A minibinder for a Phenylobacterium polyketide cyclase

The starting design was a 92-residue minibinder that laid its beta sheet against a polyketide cyclase from Phenylobacterium. All structures and binding outcomes described here were computed, not measured.

Target sequence: MVILDAERDVRTPVGAVWRALVDYPRYPKWTGAAILQQDPDRPGELVYRIRVRTPGRTERAWSFPGRETTREPLRAIGWRFGMGFVYGLDIGFETSARGGVTHVRHFVRITGLVAVLRPALLRRIFGPVVETMLSDLEAEARRRQRRGA

Starting binder sequence: GKVVLLVFRTKDKIPEDDFEVTVDVNGKEFEIQAYSEKDKKGDSILALAFDVDDPKERKRLAEKVIKLVKAGNFAPSIPAKDFELLSRKETD

A model of the two together, with the target as the first chain:
């Protein structure tokens, strides 16, 4: 199992952070770290896409089908992507209100044969995605707070 | 943590929004973070969160907030009163 996570205190109320997390159509507008796409023909089905860059190589796009698995308003949202024993991705955000500040944890948990065989590669790929997504979320949450004021 | 999360459901229609509500308990004001959405059945979900260090104040606030929500007196923007409490949780 490979776990990538990061935490950040976002100086934005939890409602604005949470609204950003559940607004799937807007994900492409606020983050380029990963693309979360709904299937228009099959509600509840999602695709998680990342761009994989290695030094000296052409950028690759990896796509993972899945679905939302966790939704606890103002606390946790999560998704499961992947296929059986070869690979599995549990991806999520956890939020905790602390006055007008929100503590956010973002994680990617990777299971299956790929996590046994290639743990260092997965850390190199998903580590930056986790960090960048959290920074982008902070910016989007602040944008929503300003519009709601 | 010392965060309380309250989740309610109603068949009444309420706006999907996020906002803050001030609640007074024994002369002290507390800020409640509020969020509303629709569930898969079309019912409205109201989620409330607050951070209060003192356990006795936290309990009093939670109980007052539940009463205000059920009486339809929580917020002017929430014109509903048939809320069912689905969940009451505290974080560590």
């Amino acid at each position: 199992m490979v776990i990538l996570d990061a935490e950040r205190d976002v100086r934005t109320p939890v409602g604005a952070v949470w609204r950003a997390l559940v607004d799937y159509p807007r994900y492409p507008k606020w983050t380029g770290a990963a693309i979360l796409q709904q299937d228009p023909d099959r509600p509840g089905e999602l695709v998680y896409r990342i761009r994989v860059r290695t030094p000296g190589r052409t950028e690759r796009a990896w796509s993972f089908p899945g679905r939302e698995t966790t939704r606890e308003p103002l606390r946790a949202i999560g998704w499961r992507f992947g296929m059986g024993f070869v690979y599995g991705l549990d991806i999520g955000f956890e939020t905790s209100a602390r006055g007008g500040v929100t503590h956010v944890r973002h994680f990617v948990r990777i299971t299956g044969l790929v996590a046994v065989l290639r743990p260092a590669l997965l850390r190199r790929i998903f580590g930056p995605v986790v960090e960048t997504m959290l920074s982008d979320l902070e910016a989007e949450a602040r944008r929503r707070q300003r519009r709601g004021a | 943590g010392k965060v309380v999360l309250l989740v309610f459901r109603t068949k009444d229609k309420i706006p999907e929004d996020d906002f803050e509500v001030t609640v007074d308990v024994n002369g002290k004001e507390f800020e409640i973070q509020a969020y509303s959405e629709k569930d898969k059945k079309g019912d409205s979900i109201l989620a409330l969160a607050f951070d209060v260090d003192d356990p006795k104040e936290r309990k009093r606030l939670a109980e007052k907030v539940i009463k205000l929500v059920k009486a339809g007196n929580f917020a002017p923007s929430i014109p509903a009163k048939d809320f069912e409490l689905l969940s009451r949780k505290e974080t560590d």

Binder Y35 rested against target W18, R19, P73 and L74, with binder A47 also meeting P73 and L74. Target R19, on a helix, formed a salt bridge with binder D18 and hydrogen bonds with the backbone of binder D17 and S36. Binder E37 and K89 paired with target R71 and E72, respectively, while binder L5, Q33 and D51 lay against target R75, V14 and R98. Each variant below carried changes to the template, meaning the best binder design up to that point.

The first variant combined V3N, in strand 1, with P76K, in a loop, and probably left the binder holding the target about as tightly. Valine had grazed target S96 and A97, and asparagine added only a brush with R98. Position 76 made no lasting contact either way, and binder D18 lost its hydrogen bond to the backbone of target A16. The starting design remained the template.

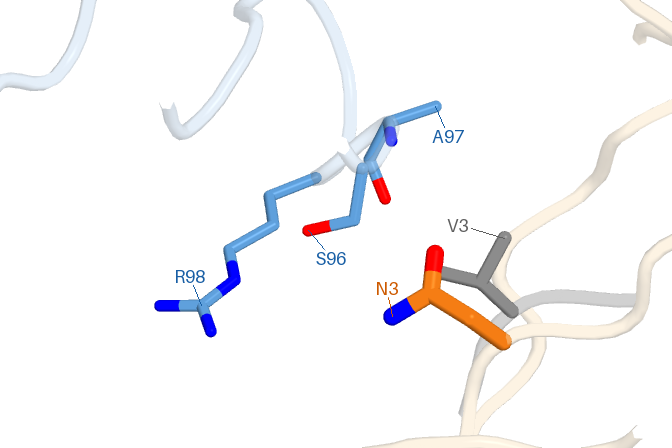
V3N is shown near target S96, A97 and R98, with the old side chain gray, the new one orange and target residues blue. Only one of the repeated predictions is pictured each time, with dashes for its possible hydrogen bonds; the text counts only contacts that most of the models share.

With L5V in strand 1 and D51H in strand 4, recognition of the target was predicted to improve. The smaller valine still met target R75, histidine still met R98, and binder Q33 gained a hydrogen bond to the backbone of target G99, although the bond from D18 to target A16 was lost. The sheet may have settled more comfortably, but neither change could be credited alone. Both entered the template.

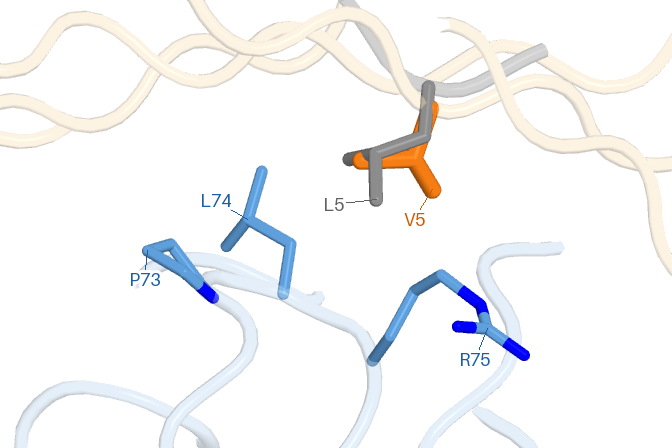
L5V is shown beside target P73, L74 and R75.

In the E31N and E37T variant, the binder's modelled hold was far weaker, and it could not be placed reliably on the target. Both positions lie in strand 3. E31 had only skimmed target G99 and G100, whereas E37 had formed the salt bridge with R71. A short, neutral threonine cannot replace that charge pair, making it the likelier cause. Neither change was kept.

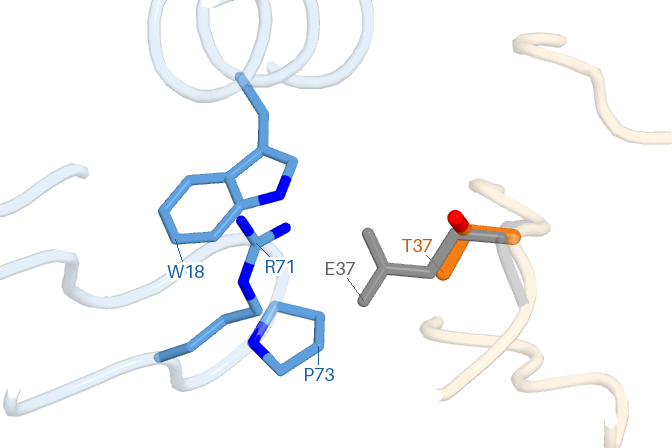
E37T is overlaid on the template's pose near target W18, R71 and P73.

For the D17T, E37W and A47L variant, predicted affinity declined steeply, leaving no dependable bound arrangement. D17, in strand 2, had bonded to target R19 through its backbone, which threonine could in principle also do. More plausibly, tryptophan sacrificed the pairing with target R71, or leucine in strand 4 crowded target P73 and L74. The template stood.

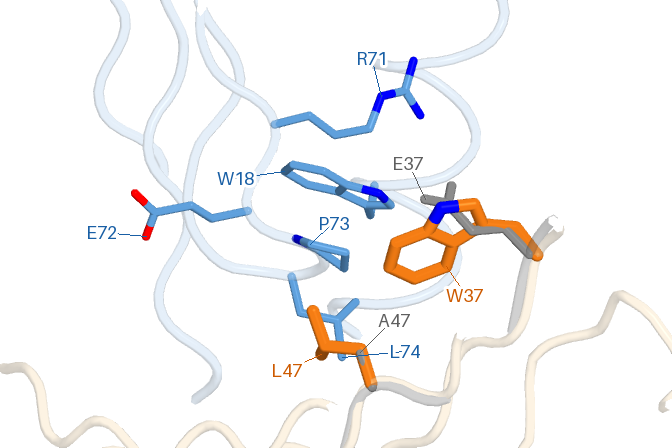
E37W and A47L are overlaid on the template's pose near target W18, R71, P73 and L74.

Probably, V3L with V5M left the binder gripping much less tightly. Its position became uncertain, and the pair was dropped. These strand 1 valines had sat by target S96 and A97 and against R75, respectively. Longer side chains may have lifted the strand away, though the starting design had accommodated leucine at position 5.

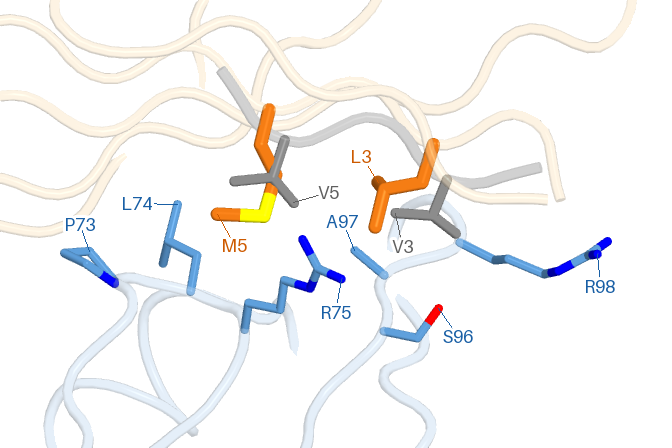
V5M and V3L are shown with target L74, R75, S96 and A97.

With Q33E, K70E and K89R, recognition was expected to continue essentially unaltered. In strand 3, glutamate kept the contact with target V14, added P13, and hydrogen-bonded to the backbone of V14 instead of G99. In strand 5, arginine preserved the salt bridge to target E72, but positions 89 and 5 both stopped nestling against target R75. Helix position 70 stayed off the interface. Gains and losses may have cancelled, and the template was retained.

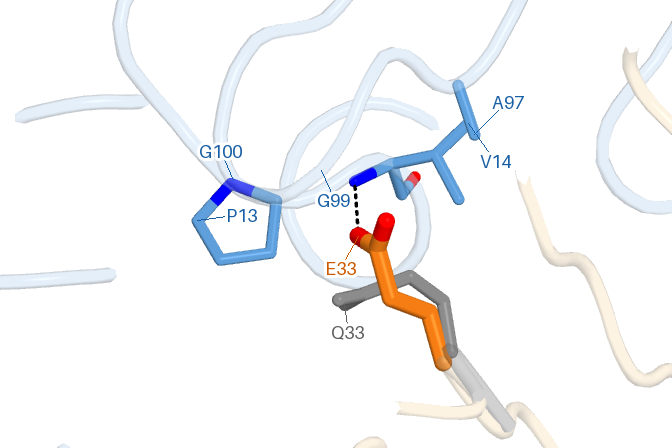
Q33E is shown among target P13, V14, G99 and G100.

In the Q33E, R60A and K67E variant, the computed hold was stronger. Glutamate again met target P13 and V14, now trading glutamine's bond to G99 for bonds to the backbone of both V14 and G100. A carboxylate is a good acceptor for backbone NH groups, which may explain the gain. The changes at helix positions 60 and 67 made no stable contact, but a more negative binder might also suit this arginine-rich site. All three were carried forward.

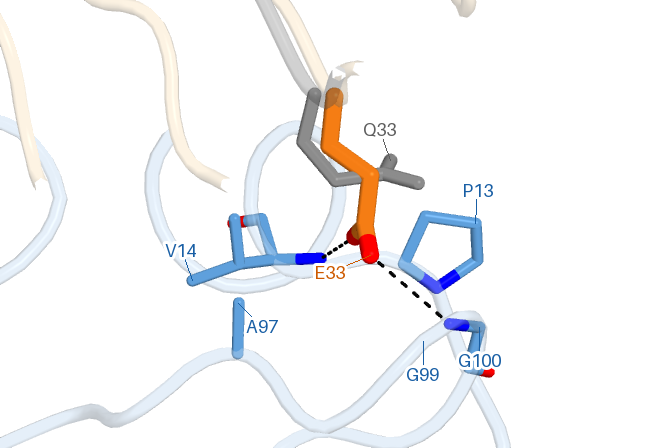
Q33E is shown with target P13, V14, A97, G99 and G100.

For the Y35W and A47T variant, predicted affinity fell sharply, and no trustworthy complex emerged. In the template, Y35 lay across target W18, R19 and L74, and A47 also touched L74. The larger indole or the branched, polar threonine may have upset this closely fitted patch. Both were discarded.

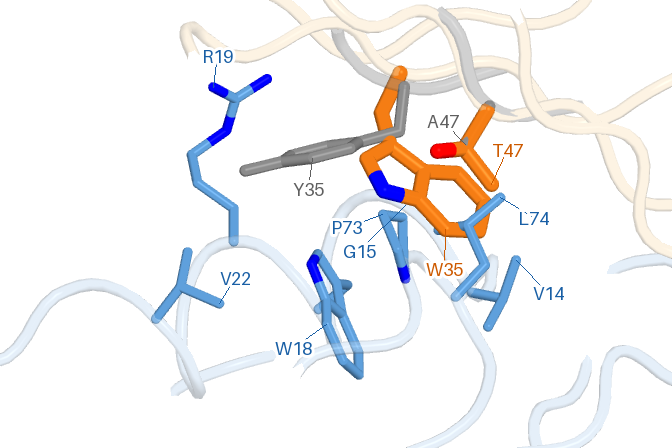
Y35W and A47T are overlaid on the template's pose near target W18, R19 and L74.

E20Q with A49F probably made binding much looser, and the binder found no clear placement. E20, in strand 2, had leaned on target P13, while A49, in strand 4, had lightly touched V14, L74 and A97. Light contact can look like room to grow, but a phenyl ring may have needed far more space than existed. The template was unchanged.

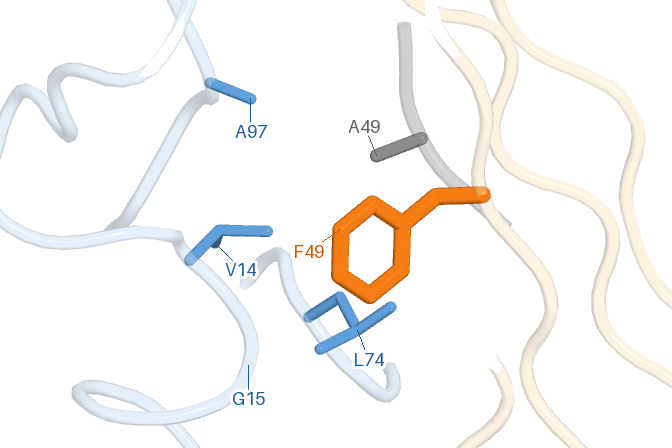
A49F is shown with target V14, G15, L74 and A97.

With E16D in a loop and L48F in strand 4, recognition was predicted to deteriorate. These positions kept their marginal contacts with target R19 and L74, respectively. Elsewhere, binder A49 settled against L74, while E33 lost its hydrogen bonds to the backbone of target V14 and G100. A small shift of the binder may therefore have cost it bonds far from either change. Neither was adopted.

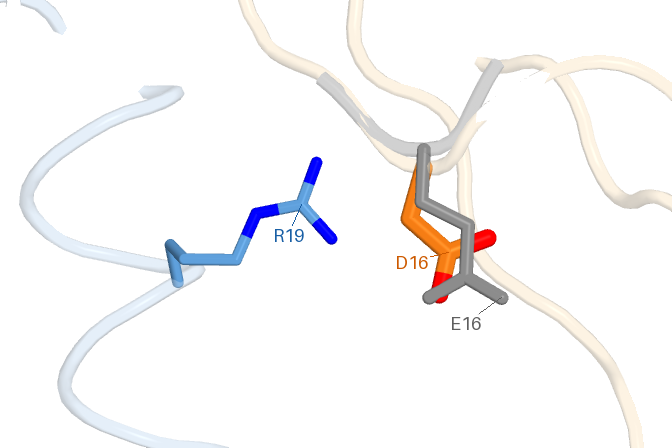
E16D is shown beside target R19.

In the A49I and K89Y variant, the expected hold was far weaker, with no convincing bound position. Tyrosine removed the charge that had paired with target E72, and isoleucine added branched bulk facing target V14, L74 and A97. Either could have been responsible, and both were set aside.

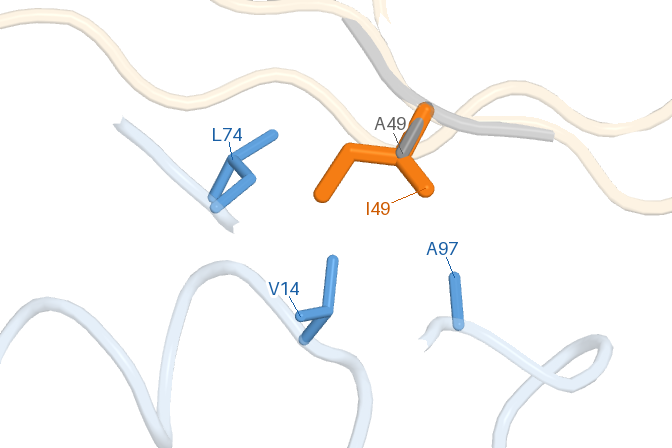
A49I is overlaid on the template's pose near target V14, L74 and A97.

For the A49K and H51D variant, computed affinity declined greatly, and the binder's placement was again doubtful. Aspartate had already sat against target R98 in the starting design, so that reversal seemed insufficient to explain the loss. Suspicion fell on lysine, which brought length and charge toward the nonpolar target residues V14, L74 and A97. The template kept A49 and H51.

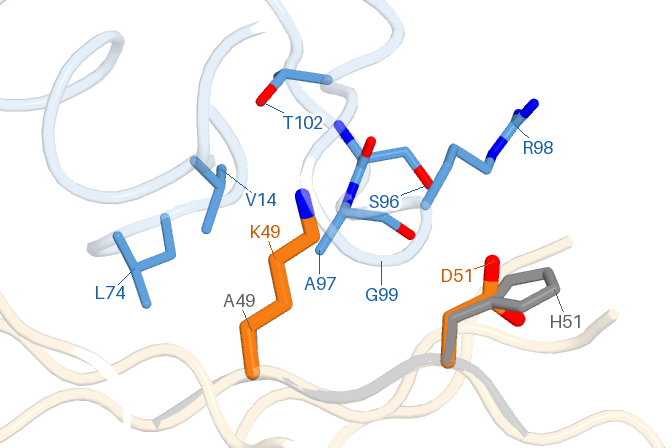
A49K and H51D are overlaid on the template's pose near target V14, L74, A97 and R98.

Probably, E20V in strand 2 and T91S in strand 5 left the binder holding the target more tightly. E20 had rested on target P13 and T91 had brushed R75 and S96, yet neither replacement touched the target consistently. The contacts did not explain the gain. This variant became the template.

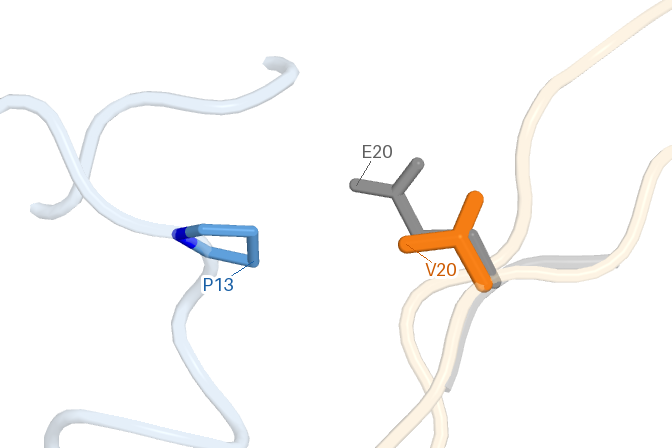
E20V is shown with target P13.

With V5T and L48A, modelled recognition continued much as before. Threonine, similar in shape to valine, maintained the contact with target R75, and alanine grazed L74 as leucine had. The backbone of binder S36 lost its hydrogen bond to target R19 without an evident net cost. The changes were tolerated but not carried forward.

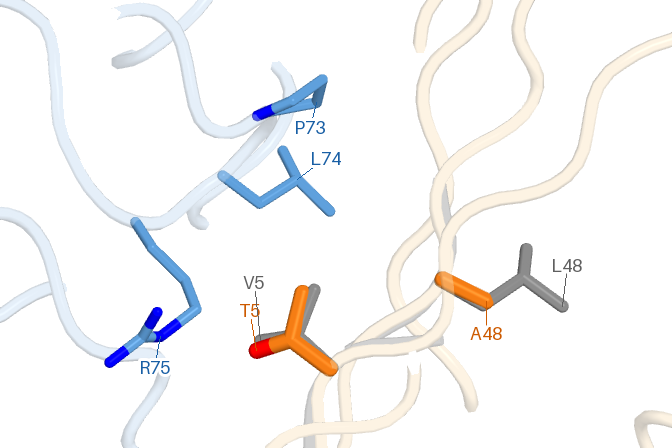
V5T and L48A are shown beside target P73, L74 and R75.

In the V5M and E33M variant, the predicted hold was much weaker, and no reliable complex formed. Methionine could not reproduce glutamate's hydrogen bonds to the backbone of target V14 and G100. However, V5M, facing target R75, had also featured in an earlier large loss, so the blame could not be assigned. The template stayed.

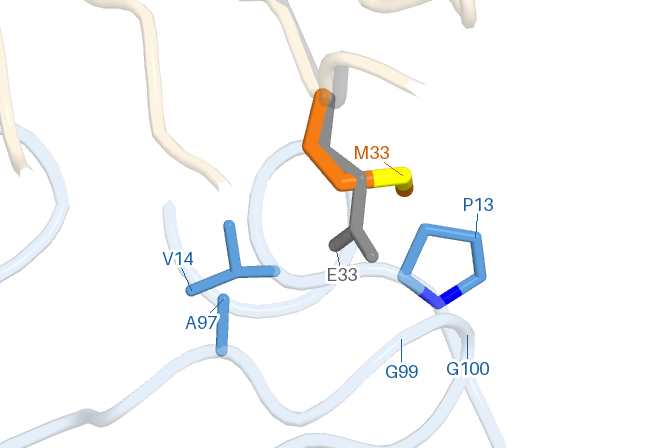
E33M is overlaid on the template's pose near target P13, V14 and G100.

For the V5L, E33Q and I45F variant, expected affinity dropped steeply, with the binding arrangement unresolved. L5 and Q33 had met target R75 and V14 in the starting design, so restoring them may simply have surrendered earlier gains. The new element was phenylalanine in strand 4, where isoleucine had just reached target P73, and its ring may have added crowding. None was kept.

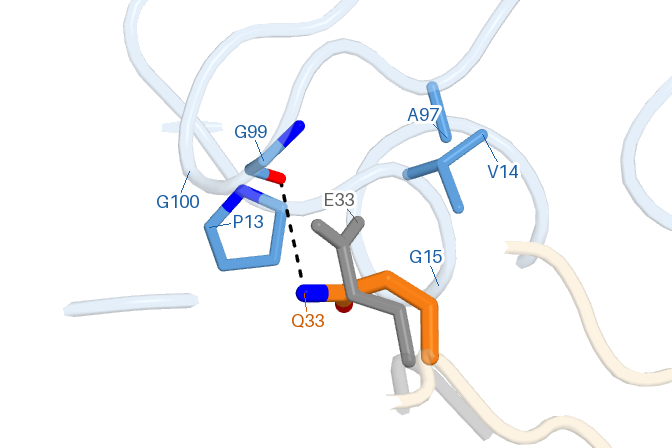
E33Q is shown among target P13, V14, G99 and G100.

A34S, A49L and S91L together probably loosened binding severely, leaving no well-defined complex. A34, in strand 3, had skimmed target G15, and S91 had lacked a regular partner. Leucine at position 49 fitted the pattern of excess bulk near target V14, L74 and A97, although the other changes could have contributed. The variant was dropped.

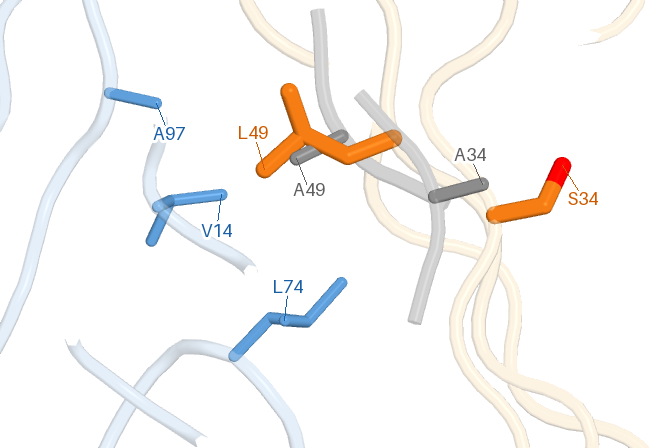
A49L and A34S are shown with target V14, L74 and A97.

With V3L, S36Y and A49F, recognition was predicted to deteriorate greatly, and the binder had no credible seat on the target. In this template V3 rested against target A97, the backbone of S36 in strand 3 bonded to R19, and A49 faced V14, L74 and A97. Every replacement was larger, so crowding was plausible at any of these sites. The template was retained.

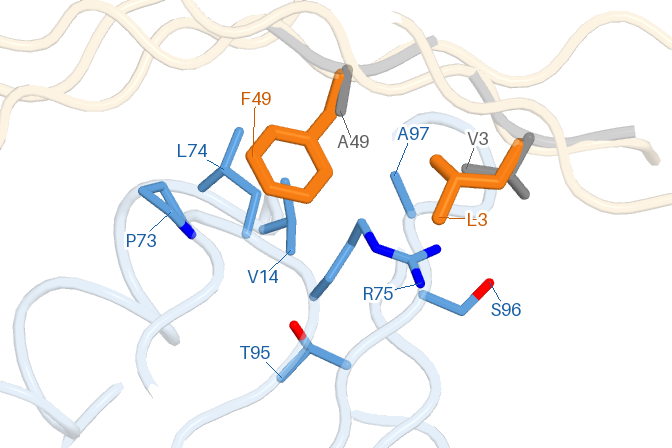
V3L and A49F are overlaid on the template's pose near target V14, L74, S96 and A97.

The best design overall therefore carried L5V, E20V, Q33E, D51H, R60A, K67E and T91S. It was predicted to bind far better than the starting design, with a confidently modelled interface.

Final binder sequence: GKVVVLVFRTKDKIPEDDFVVTVDVNGKEFEIEAYSEKDKKGDSILALAFHVDDPKERKALAEKVIELVKAGNFAPSIPAKDFELLSRKESD

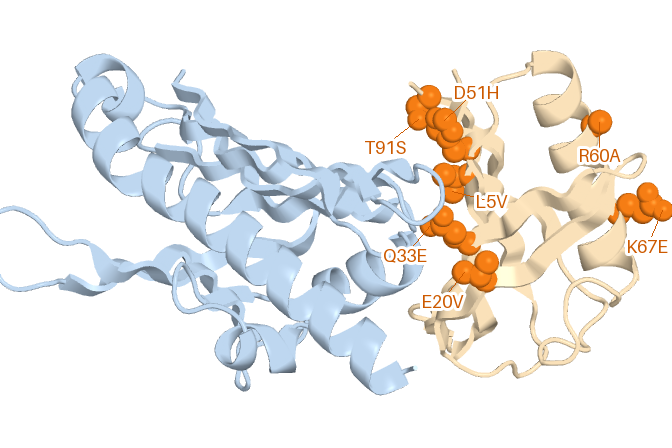
The final complex is shown with the target pale blue, the binder pale orange and side chains that differ from the start as orange spheres.

Against this target, the predictions favored a close-lying sheet with tyrosine at binder position 35, across target W18, R19 and L74, and alanine at 47 beside L74. Charged partners surrounded that patch: binder D18 for target R19, E37 for R71 and K89 for E72, with the backbone of binder D17 and S36 also holding R19. Glutamate was favored at position 33, where it could bond to the backbone of target V14 and G100. Compact valines at binder positions 3, 5 and 7 met target A97, R75 and P73, with threonine apparently acceptable at 5, and binder H51 lay against target R98.

The clearest thing to avoid was enlarging binder A49, since every variant that did so was predicted to fare far worse. The predictions also disfavored variants with leucine at 3, methionine at 5, larger residues at 35 or 47, or no charge at 37 or 89. Because changes always came in groups, these preferences remain inferences, but together they favored small side chains where the sheet approached the target and complementary polar groups around its edges.